# Minibinder variants against dihydrofolate reductase

A phenylalanine in a surface loop marks this site on dihydrofolate reductase, where it lies among prolines and charged side chains. The binder is a helical minibinder of 83 residues. All structures and binding effects here are computed, not measured, and may be mistaken.

Target sequence: MSITLIAAISKNNVIGTEGRLPWHIPEDMKHFKTLTMGKVVLMGRKTWESIPEKFRPLPGRTNVIITRQPDYPVPTGVQTFQSTDDALKNDVMVIGGAEIYRQTIDRADRLEITYVDRVIEGDATFPAIDPSVWKEIAREDRDGLSFVTYARRQ

Starting binder: MSPDEWIDSKDFTDSQKKLLKKASRYHLAFLLGAENDKDLDILKEDMEEYPDKMGFSDKDKKAHDEFAEWFFEFLKKFRKKLQ

In silico complex, binder last:
Amino acid sequence: MSITLIAAISKNNVIGTEGRLPWHIPEDMKHFKTLTMGKVVLMGRKTWESIPEKFRPLPGRTNVIITRQPDYPVPTGVQTFQSTDDALKNDVMVIGGAEIYRQTIDRADRLEITYVDRVIEGDATFPAIDPSVWKEIAREDRDGLSFVTYARRQ
Amino acid sequence: MSPDEWIDSKDFTDSQKKLLKKASRYHLAFLLGAENDKDLDILKEDMEEYPDKMGFSDKDKKAHDEFAEWFFEFLKKFRKKLQ
């Protein structure tokens, strides 16, 4: 079982505003596509709705939405669940937003974090990454950002 | 020049600047789903429909149309960096 959270986090711990991505960095967007392609991507309703209608579902990925709305309309091939407990299966990439990260981090095996060296205005934050729980196992530094992989300590 | 910098440099109201920054993030998210050259045509259509979908006033629609013209060129350059 592999549950991974993937997120970009600003210098001031922001991941977005109201489920929206607050920044657009080409290298991070490419990194996101590379890591999520062929995977199940799990997201909250607000994150789903932040993707333009004509560009969703995300191609090449099985799109799964967490929503309390029982008849929430989705295209063919998209799944909905009312809770994260029902949706967390093997090889799931959790892509946001803040509430979904909070609900899933305790069950995750890996974190794929992009640290963005910018201060960004926003009200959504990523859950604390407790170093007694999470061990950094890989890091790739770039100009203005770092890609960091955490594994859960045994 | 970032979309936020461009928006801030223009003579828009504070309300319009907020609205346009929200729109820019929505439009830029096409990169999460984009796969081929036809995506730019789809994006242009989406940007043209967005003000009506969101219920913009005539003034806000005009502000968005000005932004959309600049933003489309920005995204073409941005997409080249991804390739």
């Amino acid at each position: 079982m592999s549950i991974t959270l993937i997120a970009a986090i600003s210098k001031n711990n922001v991941i977005g505003t109201e489920g929206r991505l607050p920044w657009h960095i080409p290298e991070d967007m490419k990194h996101f596509k590379t890591l999520t392609m062929g995977k199940v991507v799990l997201m909250g309703r607000k994150t789903w709705e932040s993707i333009p209608e004509k560009f969703r579902p995300l191609p090449g990925r099985t799109n799964v939405i967490i929503t309390r709305q029982p008849d929430y309309p989705v295209p063919t091939g998209v799944q909905t669940f009312q809770s994260t407990d029902d949706a967390l299966k093997n090889d799931v990439m959790v892509i946001g937003g803040a509430e979904i990260y909070r609900q899933t981090i305790d069950r995750a095996d890996r974190l794929e974090i992009t640290y963005v060296d910018r201060v960004i205005e926003g009200d959504a934050t990523f859950p604390a990454i407790d170093p007694s729980v999470w061990k950094e196992i890989a890091r790739e530094d770039r100009d203005g950002l770092s890609f960091v992989t955490y594994a859960r300590r045994q | 020049m970032s979309p936020d910098e461009w928006i801030d440099s223009k003579d828009f109201t504070d309300s319009q600047k907020k609205l346009l920054k929200k729109a820019s993030r929505y439009h830029l998210a096409f990169l999460l789903g984009a796969e081929n050259d036809k995506d730019l045509d789809i994006l242009k259509e989406d940007m043209e429909e967005y003000p009506d979908k969101m219920g913009f006033s005539d003034k806000d629609k005009k502000a968005h149309d000005e932004f959309a013209e600049w933003f489309f060129e920005f995204l073409k350059k941005f997409r080249k960096k991804l390739q």

In the starting model, binder helices 2 and 3 surround that phenylalanine, target F55, while helix 4 lies along target H24, I25 and P26. Each mutant is compared with the parent sequence, meaning the best design up to that point.

## Y26F

Y26F, in helix 2, is neutral in the calculation, and the parent sequence stays. Both rings rest on target S50, I51 and P52, but only tyrosine hydrogen-bonds to the backbone of target E53. That bond appears to add little.

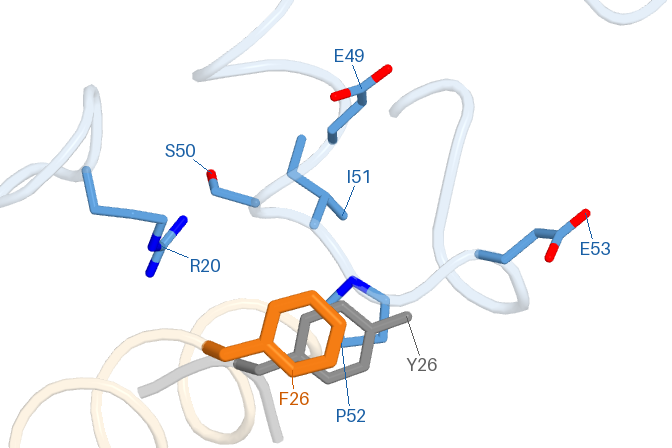
Y26F beside target R20, E49, S50, I51, P52 and E53, with the old side chain gray, the new one orange and target residues blue. Here and below, any dashes link polar atoms that lie close in one sampled model; the text counts only contacts that most of the models share.

## D46V

D46V, in helix 3, is predicted to stabilize the complex and is carried forward. Aspartate only grazes target P52 and K54, whereas valine packs against both, and binder F74 gains contact with target H24. A nonpolar group probably suits the proline ring and the lysine's hydrocarbon stem better than a carboxylate does.

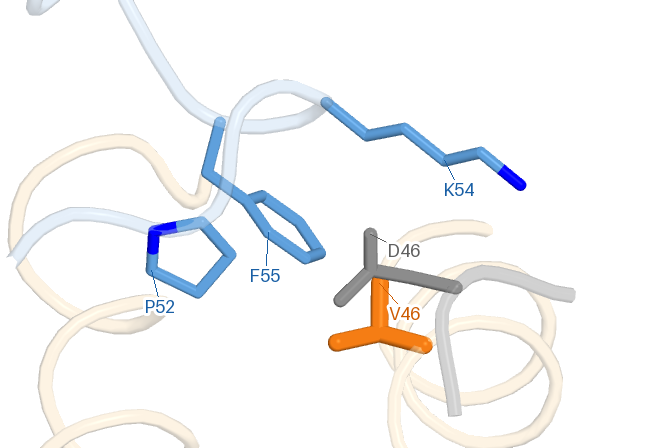
D46V with target P52, K54 and F55.

## L43D

L43D, in helix 3, is strongly disfavored by the calculation. Leucine lies against target F55, and the mutant has no reliably modelled pose. The likely cost is trading hydrophobic packing for a charge that must shed water beside the ring.

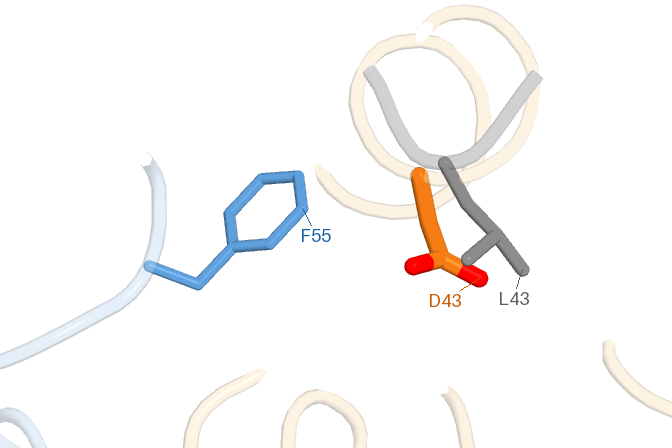
L43D with target F55.

## K22Q

K22Q, in helix 2, is expected to hurt. Lysine makes only marginal contact with target E18, and the mutant cannot be placed with confidence. A lost charge attraction is possible, but so slight a contact does not explain the result.

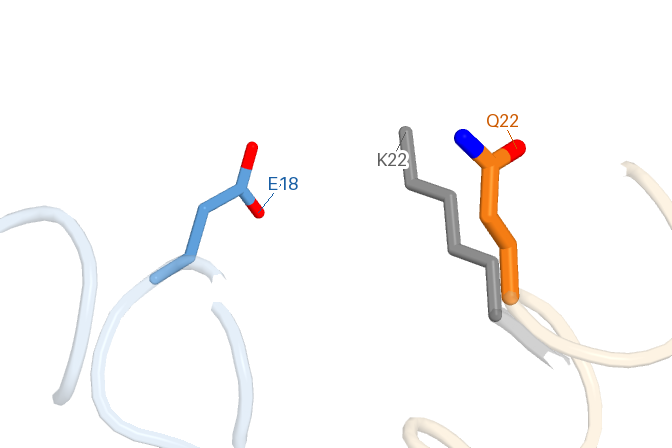
K22Q with target E18.

## F74W

F74W, in helix 4, has essentially no predicted effect and is not kept. Phenylalanine leans on target H24, while tryptophan finds no consistent partner on the target, suggesting that this contact is dispensable.

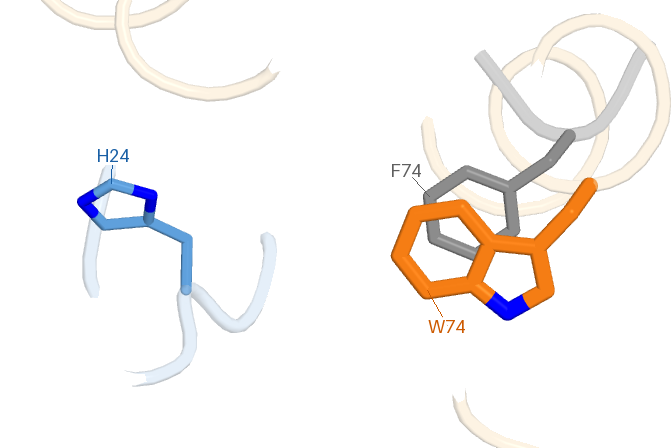
F74W with target H24.

## L32E/G33I/L82R

L32E/G33I/L82R is predicted to destabilize the complex severely. In helix 2, binder L32 packs against target F32 and I51 and makes a backbone hydrogen bond to target R61, while binder G33 skims target F55, L58 and P59. Binder L82, in helix 4, covers target P26.

No dependable pose emerges for the mutant. Charges on nonpolar surfaces and bulk in place of glycine could all contribute, but their effects cannot be separated.

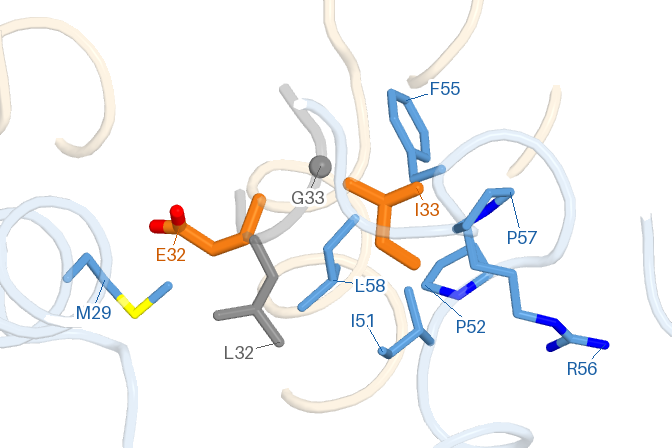
L32E and G33I, laid onto the parent's pose, with target M29, I51, P52, F55, R56, P57 and L58.

## L32F

L32F underperforms by a wide margin in silico. Leucine fits against target F32 and I51, whereas the mutant's placement is uncertain. Since phenylalanine is also hydrophobic, this spot probably selects for size and shape as well.

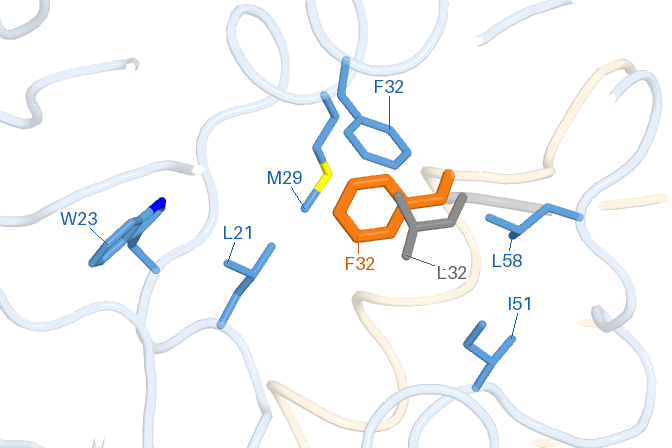
Binder L32F with target L21, W23, M29, F32, I51 and L58.

## E49V

For E49V, in binder helix 3, the predicted effect is negative. Glutamate forms a salt bridge with target K54 that valine cannot make, and the mutant yields no trustworthy pose. Unlike binder position 46, this position seems to serve the lysine's charged tip.

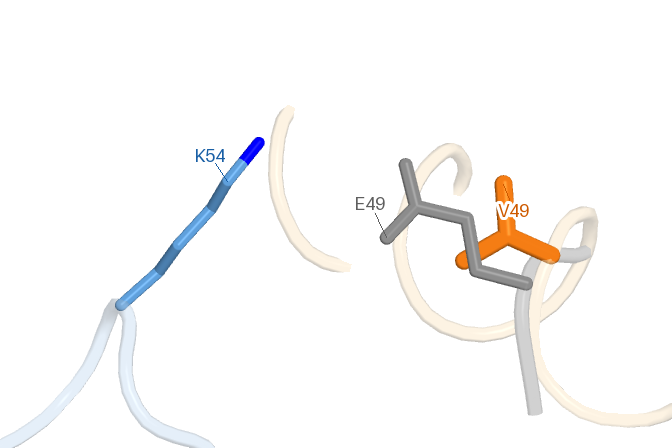
Binder E49V with target K54.

## R25L/L32D/E49Q

The calculation heavily disfavors R25L/L32D/E49Q. Binder R25, in helix 2, only brushes target L21, but L32D puts a charge against target F32 and I51, and E49Q removes the charge paired with target K54. The new contacts cannot be modelled reliably. The single edits at binder positions 32 and 49 make both plausible causes, though neither is isolated here.

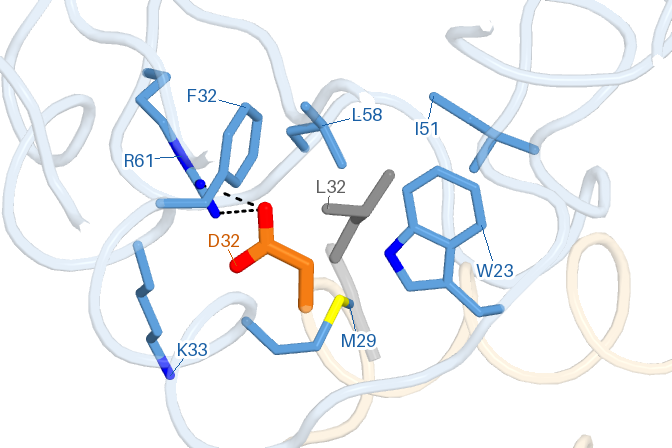
L32D with target W23, M29, F32, K33, I51, L58 and R61.

## G33V/D39V/F78Y

G33V/D39V/F78Y is expected to hurt considerably. Binder G33 sits near target F55, L58 and P59, and binder D39, in helix 3, touches target F55. In helix 4, binder F78 spans target H24, I25, P26 and M29.

The mutant's binding mode is unresolved. Valine may crowd the space beside the glycine, as isoleucine may in G33I, but either other edit could be responsible.

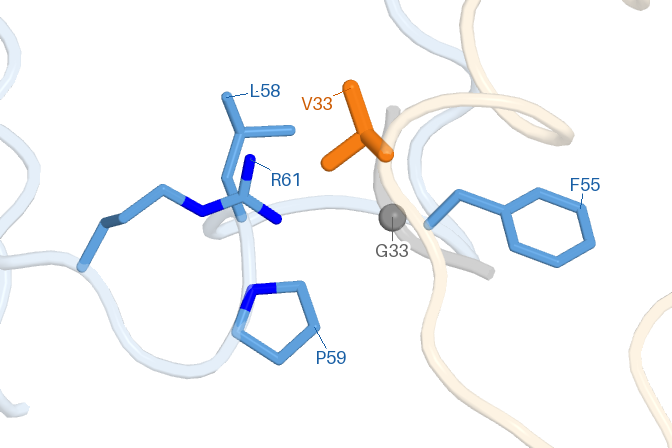
G33V, laid onto the parent's pose, with target F55, L58, P59 and R61.

## A29T/F30L/L82I

The predicted effect of A29T/F30L/L82I is strongly negative. In helix 2, binder A29 lightly contacts target S50, I51 and P52, and binder F30 meets target F55. Binder L82 rests on target P26.

Without a credible pose for the mutant, the contacts leave the cause open. Threonine and isoleucine both branch near the backbone, which might disturb packing around these helices.

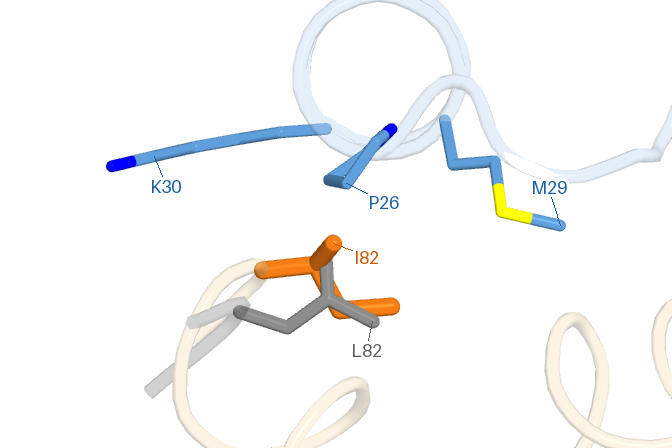
L82I with target P26, M29 and K30.

## E35Y

E35Y, in the loop after helix 2, underperforms in silico. Glutamate lies against target P59, while tyrosine holds no steady contact. Packing also shifts elsewhere: binder A29 and V46 gain target P52 and F55, respectively, but binder L32, D39 and F78 lose target I51, F55 and I25. The losses apparently outweigh the gains.

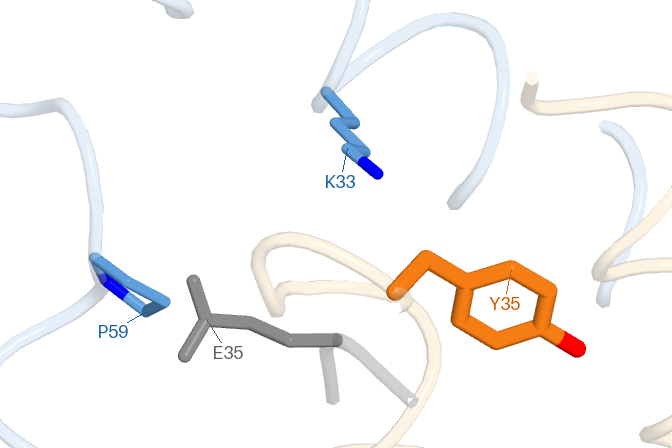
E35Y with target K33 and P59.

## F30A

F30A is predicted to stabilize the complex greatly and joins D46V in the parent sequence. Phenylalanine packs against target F55, yet the smaller alanine reaches both F55 and P52. Binder L28 gains target M29, binder A34 gains target F55, and binder L31 adds a backbone hydrogen bond to target K33, although binder L32 loses target I51.

The large ring may have been propping helix 2 away from the target, so that trimming it lets the neighbors settle closer.

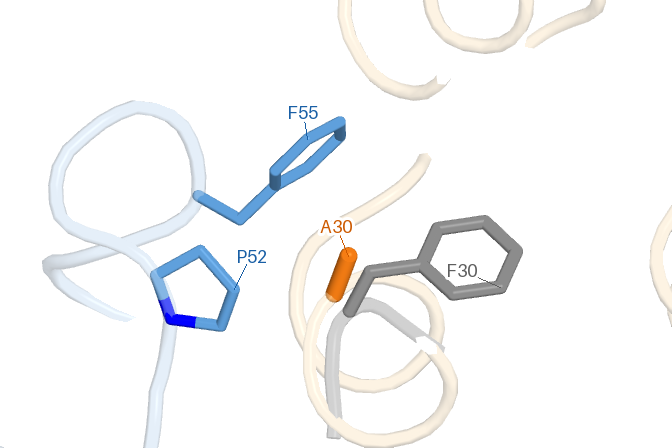
F30A with target P52 and F55.

## A30L/E35M/Q83Y

A30L/E35M/Q83Y is sharply disfavored by the calculation. In the parent sequence, A30 nestles against target P52 and F55, E35 meets target P59, and the terminal Q83 has a backbone hydrogen bond to target K30. The mutant has no well-defined placement. Renewed bulk at binder position 30 would fit the alanine result, but leucine appears there only alongside other edits.

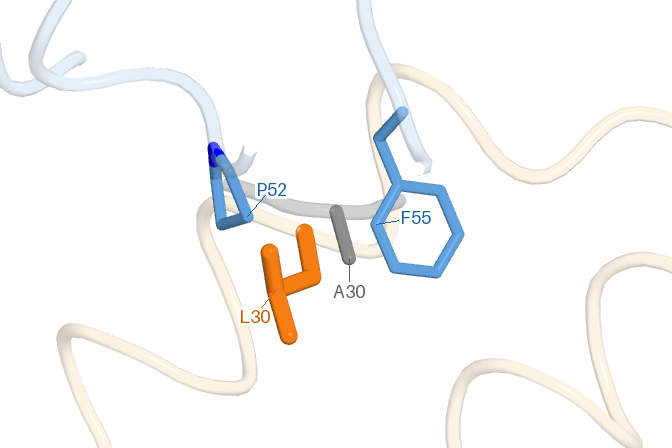
A30L with target P52 and F55.

## P3S/L28V/L31Y

P3S/L28V/L31Y is expected to hurt badly. Binder P3, in helix 1, touches target H24. In helix 2, binder L28 bridges target H24 and M29, and binder L31 also covers M29. The model cannot position the mutant reliably. A shorter valine and a bulkier tyrosine may spoil the fit around the methionine, though no edit can be singled out.

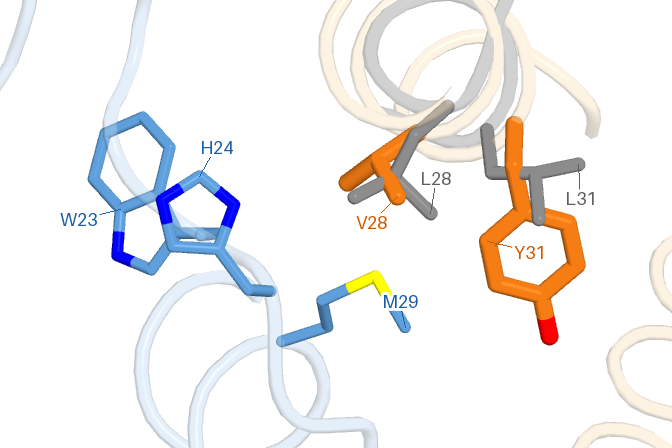
L28V and L31Y with target W23, H24 and M29.

## F71Y/R79W/L82M

F71Y/R79W/L82M, all in helix 4, outperforms the parent sequence in silico and is kept. Tyrosine retains the phenylalanine's packing on target H24 and adds a hydrogen bond to it. Tryptophan just reaches target K33, where arginine has no steady target contact. Methionine keeps the leucine's contacts with target P26 and M29 but loses K30. The new hydrogen bond is a plausible contributor, but the gain belongs to the edits as a group.

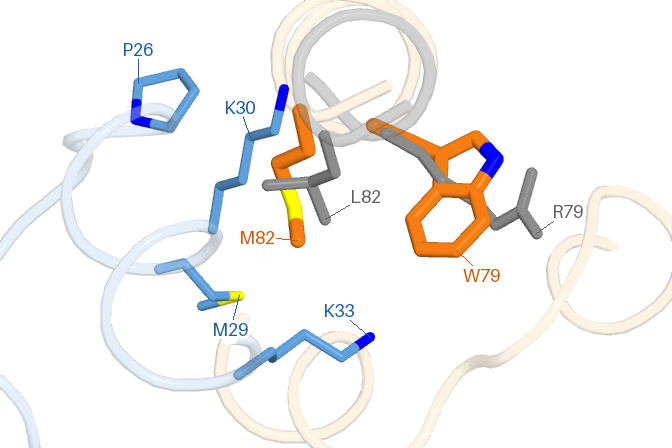
L82M and R79W with target P26, M29, K30 and K33.

## F30A/D46V/F71Y/R79W/L82M

The best design overall combines these edits and is predicted to form a far more stable complex than the starting binder.

Final binder: MSPDEWIDSKDFTDSQKKLLKKASRYHLAALLGAENDKDLDILKEVMEEYPDKMGFSDKDKKAHDEFAEWYFEFLKKFWKKMQ

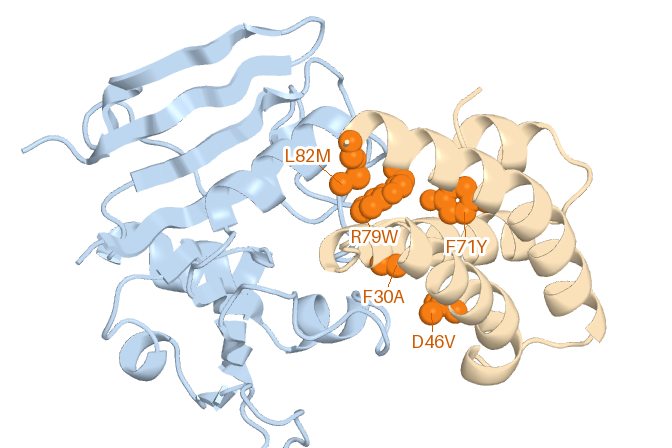
The final complex, with the target pale blue, the binder pale orange and side chains that differ from the start as orange spheres.

## What the target wants from a binder

The predictions favor close, compact nonpolar packing around target P52 and F55, with alanine at binder position 30, valine at 46 and leucine at 43. They also favor glutamate at binder position 49 to pair with target K54, and leucine at 32 for the hydrophobic surface around target M29 and F32.

Along target H24 to M29, the favored design uses binder L28, L31, F78 and M82 for packing and Y71 for a hydrogen bond, although the evidence for these comes only from combined edits. Binder K22 and E35 are preferred to the replacements tried, while positions 26 and 74 each tolerate another aromatic ring.

The predictions argue against aspartate at binder position 43, phenylalanine at 30 or 32, and losing the charge at 49. Less directly, they also discourage acidic residues at 32 and bulky replacements for G33.